# An antibody Fv against a Bradyrhizobium PepSY protein

An arginine stood out on the target's β-sheet, amid glutamates and small hydrophobic patches. The target was a PepSY domain-containing protein from an unclassified Bradyrhizobium, possibly a single domain of it, and the binder was an antibody Fv. All structures and outcomes here were computed rather than measured, and real binding may differ.

Target sequence: MPAAAGDHDKGAPDAVRRAVEAGEIRSLADILASLRGKLPGEIAGVEIERARGRWIYEFRLIDDKGRLYEAHVDARSGEIERIKEK

Starting design: VH: QVQLVQSGAEVKKPGASVKVSCKASGYTLTSSFNNWVRQAPGQGLEWMGWIGLRSGKTNYAQKVQGRVTMTADTSTSTAYMDLRSLRSDDTAVYYCARKPRENEEVSPPAMVVWGQGTTVTVSS VL: DIVMTQTPLSLSVTPGQPASISCKSSQSLGEKIFLPILYWYLQKPGQPPQLLIYENTNRFSGVPDRFSGSGSGTDFTLKISRVEAEDVGIYYCMQLRDFLFTFGQGTKVEIK

In silico complex, binder last:
Amino acid sequence: MPAAAGDHDKGAPDAVRRAVEAGEIRSLADILASLRGKLPGEIAGVEIERARGRWIYEFRLIDDKGRLYEAHVDARSGEIERIKEK
Amino acid sequence: QVQLVQSGAEVKKPGASVKVSCKASGYTLTSSFNNWVRQAPGQGLEWMGWIGLRSGKTNYAQKVQGRVTMTADTSTSTAYMDLRSLRSDDTAVYYCARKPRENEEVSPPAMVVWGQGTTVTVSS
Amino acid sequence: DIVMTQTPLSLSVTPGQPASISCKSSQSLGEKIFLPILYWYLQKPGQPPQLLIYENTNRFSGVPDRFSGSGSGTDFTLKISRVEAEDVGIYYCMQLRDFLFTFGQGTKVEIK
Repeated sequence: MPAAAGDHDKGAPDAVRRAVEAGEIRSLADILASLRGKLPGEIAGVEIERARGRWIYEFRLIDDKGRLYEAHVDARSGEIERIKEK
Repeated sequence: QVQLVQSGAEVKKPGASVKVSCKASGYTLTSSFNNWVRQAPGQGLEWMGWIGLRSGKTNYAQKVQGRVTMTADTSTSTAYMDLRSLRSDDTAVYYCARKPRENEEVSPPAMVVWGQGTTVTVSS
Repeated sequence: DIVMTQTPLSLSVTPGQPASISCKSSQSLGEKIFLPILYWYLQKPGQPPQLLIYENTNRFSGVPDRFSGSGSGTDFTLKISRVEAEDVGIYYCMQLRDFLFTFGQGTKVEIK
């Protein structure tokens, strides 16, 4: 049986914290510093997901014209993998 | 150096509206967003929403959705917050806050520079 | 429903002693996992709030190094290594999460 959404949510933040503490991925704070000036707009939110054995930070962005973007950033390397206007 | 100067204190009756202004001075309007935050007497800070200063796009806190309208005039570097259908529990100090471009290290739409506050009193 | 829970709500501290304030962001019930971006503010009596810590751990310009922020995921802490008289006021955490800002309830810090 899949865990309840609340249980899943609890598990994912803890797993991210542990991955950062173990040096497997970079912290959100470190990633934010490295991304300064490189994104098309301002960060209004961030998701975390696990895909194909990797952690991905998904940044929600809004520019000064109100356009929305999503940027996928590999949590280990800090590389921007793609940016897509929504 | 950016300063945010707000309009003066207001006294209103229940059911009325109030419009607070927030003007940036000390050159240049470099912020992308203007936030509004209020604080009832003896209470904590409550975020009300933000407006994109060039886009006019707004995002309101659920508690005030439907009663608030935020607007901006980029030619005068002024943001406005209009709160309608006032109730006694809207009595508060209303702050505007922005992130100047010179504070590159802080992610917008964060709040770095704050206005002096505008006291709005709603009483019968 | 995004809620920030701040504890304690009040601290009375002997000058020169440490203080610690905790903030927790509520769990999401949706399928997407949004992470908070966390800030700390100090509101001194009669003043607007002033930024202390941005983006979880970074001290803002001019903030003394006795202030430090830590935490990740949904749990965050502000520490003051040695409280001084000028540190009196109400401390707020604030999160950015899914386009919304949410303040904690505030922690009043007093000197005893």

Numbering is sequential along each chain, not by an antibody scheme. Binder residues are labelled heavy or light, and all others, including that arginine, R60, belong to the target. Each variant was made from, and compared with, the best design up to that point, called the baseline.

## The loops around the target's exposed strand

The first variant carried heavy P109→L, replacing a CDR-H3 proline that only grazed target I43. As for this replacement, the binder ended up with far worse predicted binding. It could not be placed reliably on the target, so no new contacts could be read. Proline restricts the backbone, and here it may have held the loop in shape.

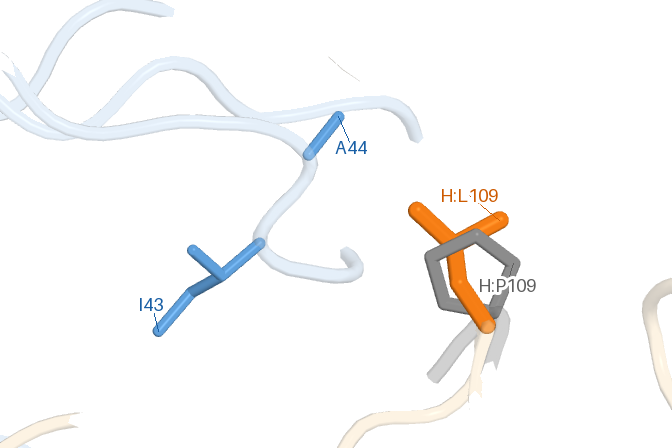
Heavy P109→L is laid onto the earlier pose, with the old side chain gray, the new one orange and target I43 and A44 blue. The close-ups each come from a single predicted structure, whose polar contacts are dashed; the text goes by what most predictions agree on, which may be fewer bonds.

Heavy N103→D + P108→E + P109→M altered the same loop. Heavy N103 had no lasting contact, heavy P108 rested on target E42, and heavy P109 brushed I43. Should this set be adopted, the prediction ran, the target would be held far more weakly. No dependable pose emerged. Losing the prolines may have loosened the loop, and an acid beside E42 may have been repelled, but these effects were not separated.

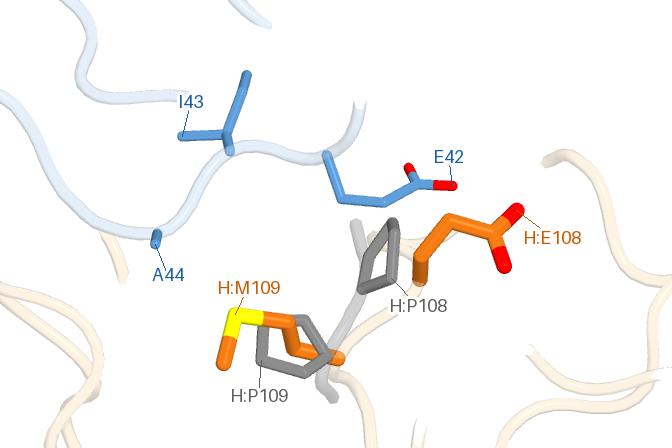
Heavy P108→E + P109→M are laid onto the earlier pose beside target E42, I43 and A44.

Light K32→I replaced a CDR-L1 lysine that lay against target E47 and formed a salt bridge with it. Once this variant was considered, binding was expected to fall far below the baseline. The modelled complex had no settled arrangement. Isoleucine cannot pair with a carboxylate, which suggests that this acidic patch favored a long, positive side chain.

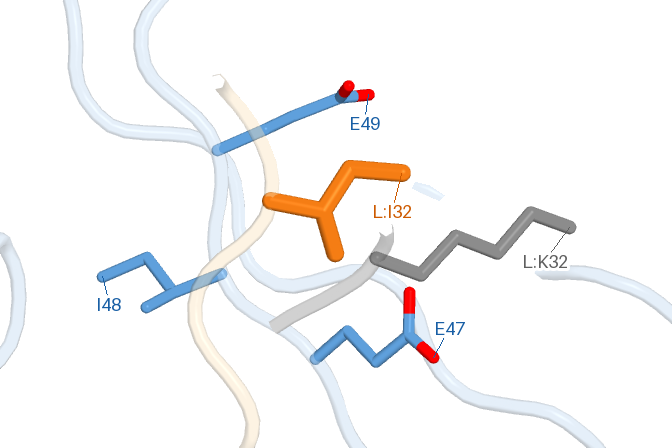
Light K32→I is shown with target E47, I48 and E49.

Next came heavy K57→I + light I33→F + light D98→N. Heavy K57 had hydrogen-bonded to the backbone of target G66, light I33 had touched A12 and I48 while pairing backbones with I48, and light D98 had formed a salt bridge with R60. With these replacements, the binder was predicted to rank far below the baseline. Its position was uncertain, so lost polar bonds and crowding by the new ring both remained possible causes.

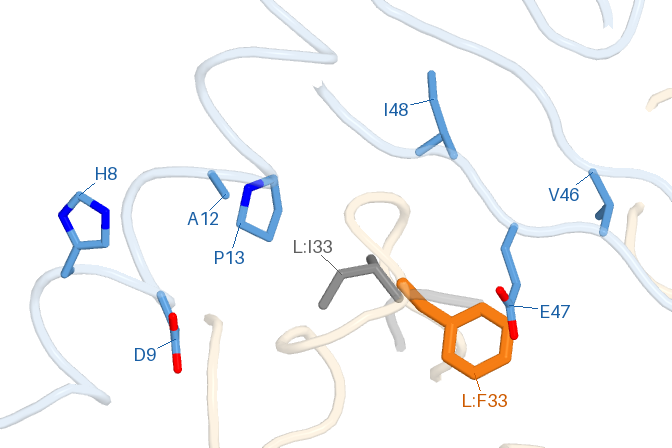
Light I33→F is shown among target residues including A12, P13 and I48.

In heavy F33→V + heavy S55→I + light D98→F, the old phenylalanine had covered target E42 and I62, the serine had met K65, and the aspartate had paired with R60. After these replacements, the binder was expected to bind much more loosely. No trustworthy pose was found. Shrinking the cover over I62 or removing the charge beside R60 could have contributed, though neither was tested alone.

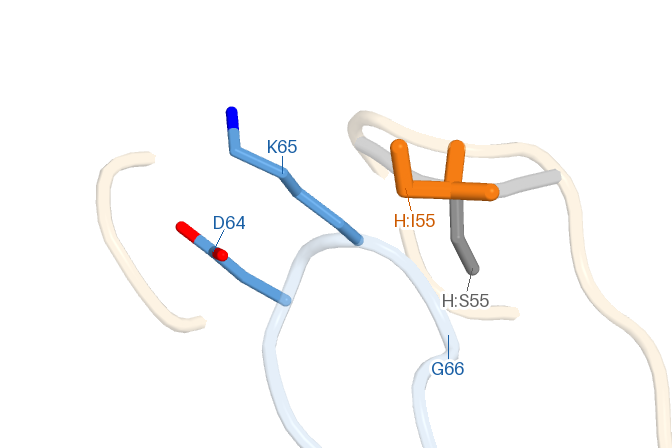
Heavy S55→I is laid onto the earlier pose near target D64, K65 and G66.

## The hydrophobic surface between strand and helix

Heavy P108→F put an aromatic ring in place of the proline that rested on target E42. As for this replacement, the binder ended up binding worse in the prediction. The ring reached L32 and I43, but light E55 no longer leaned on L32, and heavy K57 lost its hydrogen bond to G66. The new hydrophobic contact apparently came at the expense of the surrounding fit.

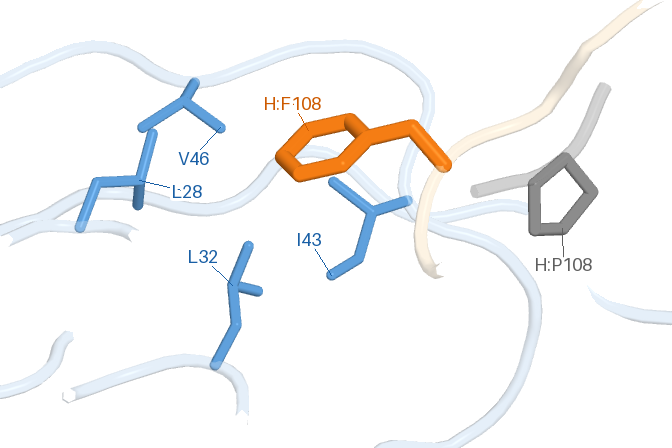
Heavy P108→F is shown near target L28, L32, I43 and V46, with the old binder laid onto the new pose.

Heavy P109→V placed a compact, branched residue where proline had grazed target I43. Should it be adopted, the target was expected to be held far more weakly. The binder had no reliable placement. Since valine is close to proline in size yet fared like leucine, backbone shape seemed a better explanation than bulk.

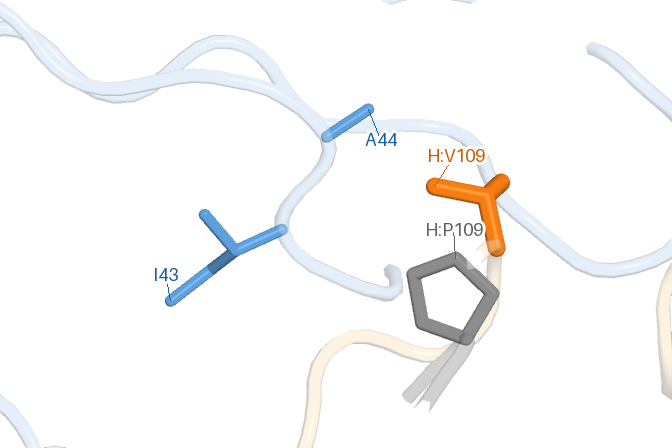
Heavy P109→V is shown beside target I43 and A44.

Light L35→F enlarged a leucine that nestled against target I48 and Y57 while its backbone hydrogen-bonded to that of V46. Once this variant was considered, binding was expected to decrease relative to the baseline. Phenylalanine kept those interactions and added side-chain contact with V16, L28 and V46, while heavy K57 lost its packing against G66. The contacts did not clearly explain the decline, though the ring may have altered how the Fv sat.

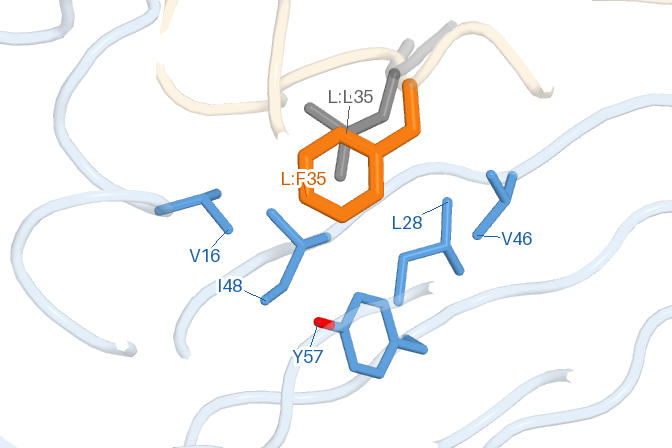
Light L35→F is shown among target V16, L28, V46, I48 and Y57.

Heavy E102→N + light L38→I + light T57→V changed peripheral positions. The first two had no steady contact with the target, and light T57 in CDR-L2 only skimmed A29. With these replacements, the binder was predicted to rank above the baseline. Light V57 settled against A29, heavy K99 gained a salt bridge to E42, and the other two new residues still made no steady contact. Trading a hydroxyl for a methyl plausibly suited the nonpolar alanine, and removing an acid may have freed heavy K99, but no replacement could be credited alone. All three were carried forward as the new baseline.

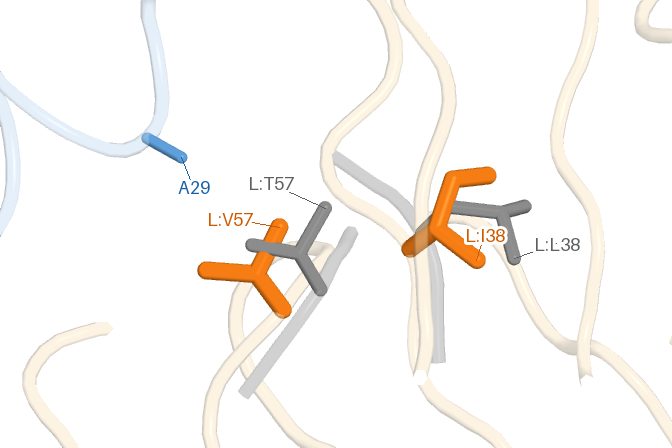
Light T57→V + L38→I are shown with target A29.

## The charged face of the sheet

Heavy S55→A + heavy P109→V + light F34→M followed. In the new baseline, heavy S55 touched target K65 and shared a backbone hydrogen bond with D64, heavy P109 lay against E42, and light F34 against E47. After these replacements, the modelled binder bound far more loosely. The pose shifted: the alanine kept K65 but not the D64 bond, the valine met A44 and G45, and the methionine touched E47 and E49. Heavy K57 also lost its bond to G66. The missing proline was a likely contributor, given the earlier result for heavy P109→V alone.

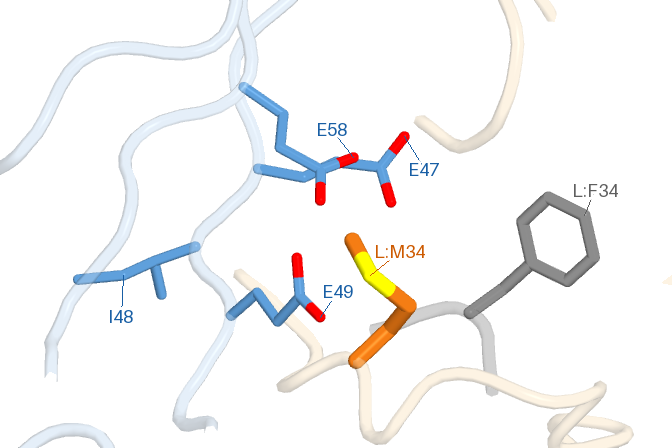
Light F34→M is shown near target E47, I48, E49 and E58, with the old binder laid onto the new pose.

Light F34→K exchanged the ring lying on target E47 for a flexible, positive side chain. As for this replacement, the binder ended up with better predicted binding. Lysine still lay against E47, light K32 reached E58, and heavy S32 met D64, although light D98 lost its salt bridge to R60 and light F99 left I62. The new lysine formed no salt bridge itself, but its charge probably suited the neighborhood of E47, E49 and E58 better than a ring did. It was carried into the baseline.

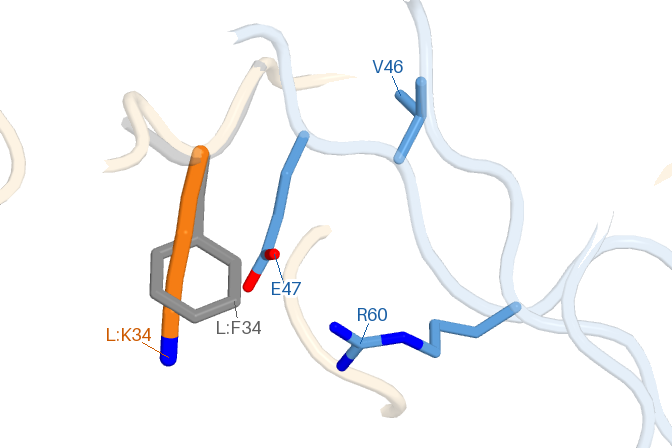
Light F34→K is shown with target V46, E47 and R60.

## Along the strand edge

Light L96→Y enlarged a CDR-L3 leucine that sat against target A44. Should it be adopted, the target was predicted to be held more weakly. Tyrosine touched I43 and A44 and hydrogen-bonded to the I43 backbone, but heavy W50 parted from I62 and heavy S32 from D64. Its bulk may have eased the heavy chain away, costing more than the new bond returned.

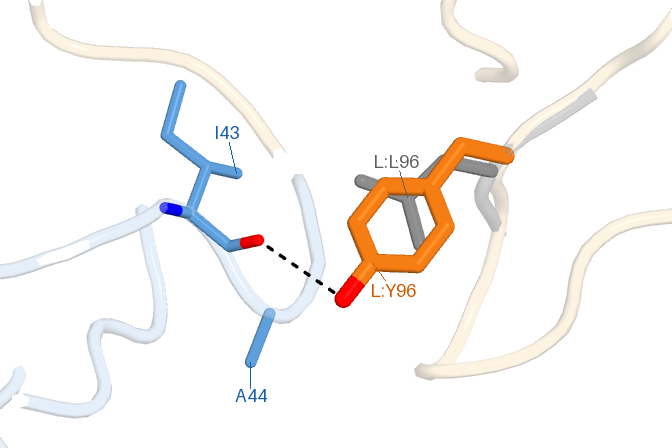
Light L96→Y is shown beside target I43 and A44.

In heavy E104→Y + light I33→L + light L35→F, the old glutamate had only brushed target R36. Light I33 had rested on I48, and light L35 on L28, I48 and Y57. Once this variant was considered, binding was expected to drop far below the baseline. The tyrosine still hardly reached R36, the leucine added A12 and P13, and the phenylalanine gained V16 but lost L28 and Y57. Backbone bonds to V46 and I48 survived, while heavy-chain packing at D64 and G66 diminished. Light L35→F, already unfavorable alone, probably bore some of the blame.

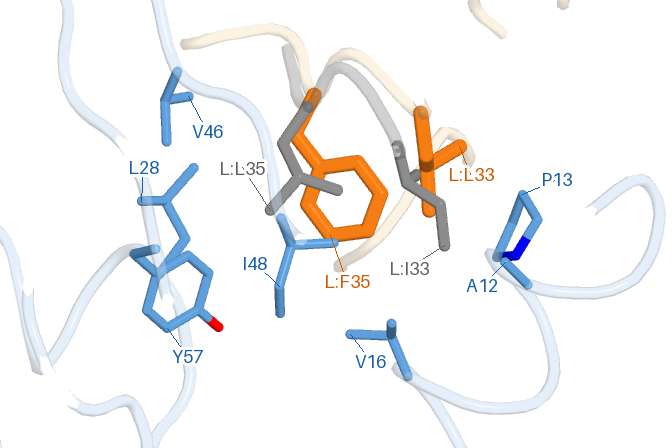
Light I33→L + L35→F are shown among target residues including A12, P13, V16 and I48.

Light F99→S removed a ring that lay across target A44, R60 and L68, at a position whose backbone paired with A44. After this replacement, the binder was predicted to bind about as before. Serine kept the backbone bond and hydrogen-bonded to R60, and light D98 regained its salt bridge to that arginine. Polar interactions seemingly offset the lost packing. The baseline retained phenylalanine.

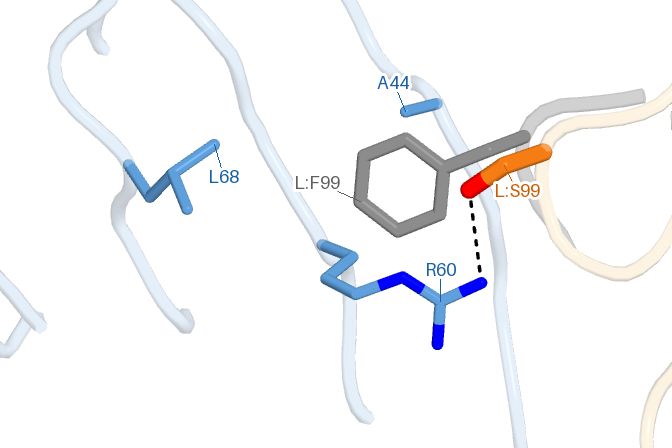
Light F99→S is shown with target A44, R60 and L68.

Light I37→T put a smaller, polar residue where isoleucine had pressed against target L32 and V46. With this replacement, the binder was expected to rank below the baseline. Threonine made only glancing contact with L28, L32 and V46, and light K34 came close to the like charge of R60. The hydrophobic patch was probably left poorly filled.

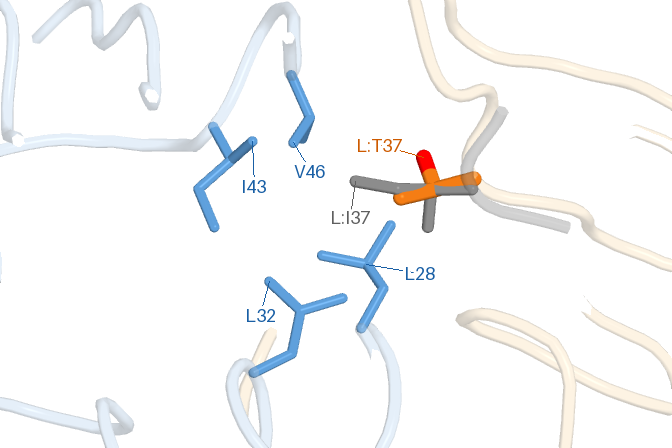
Light I37→T is shown near target L28, L32, I43 and V46.

## The whole interface

The best design carried heavy E102→N + light F34→K + light L38→I + light T57→V. It was predicted to bind far better than the starting design, with a confidently modelled interface.

Final design: VH: QVQLVQSGAEVKKPGASVKVSCKASGYTLTSSFNNWVRQAPGQGLEWMGWIGLRSGKTNYAQKVQGRVTMTADTSTSTAYMDLRSLRSDDTAVYYCARKPRNNEEVSPPAMVVWGQGTTVTVSS VL: DIVMTQTPLSLSVTPGQPASISCKSSQSLGEKIKLPIIYWYLQKPGQPPQLLIYENVNRFSGVPDRFSGSGSGTDFTLKISRVEAEDVGIYYCMQLRDFLFTFGQGTKVEIK

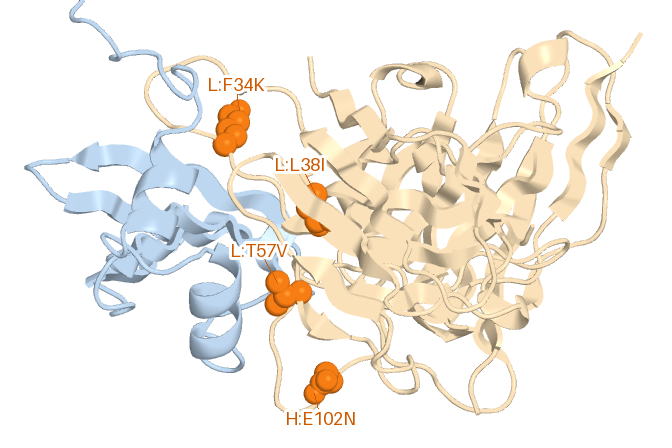
The final complex is shown with the target pale blue, the binder pale orange and the side chains that differ from the start as orange spheres.

The predictions favored a binder that gripped the target's exposed strand through backbone hydrogen bonds, from light I33, L35 and F99 to I48, V46 and A44 respectively. Around these, they favored medium-sized aliphatic side chains at light 35, 37 and 96, and possibly valine at light 57. Lysines at light 32 and 34 suited the acidic patch around E47, while light 99 accepted either a ring or a small hydrogen-bonding group beside R60. The heavy chain contributed aromatic cover over I62 from heavy F33 and W50, positive partners for E42 and D64, and prolines at heavy 108 and 109.

The changes to avoid were replacing those prolines, removing the charge at light 32, making light 37 small and polar, and putting aromatic rings at light 35 or 96. Larger side chains often added local contacts while others were lost across the interface, and predicted binding fell.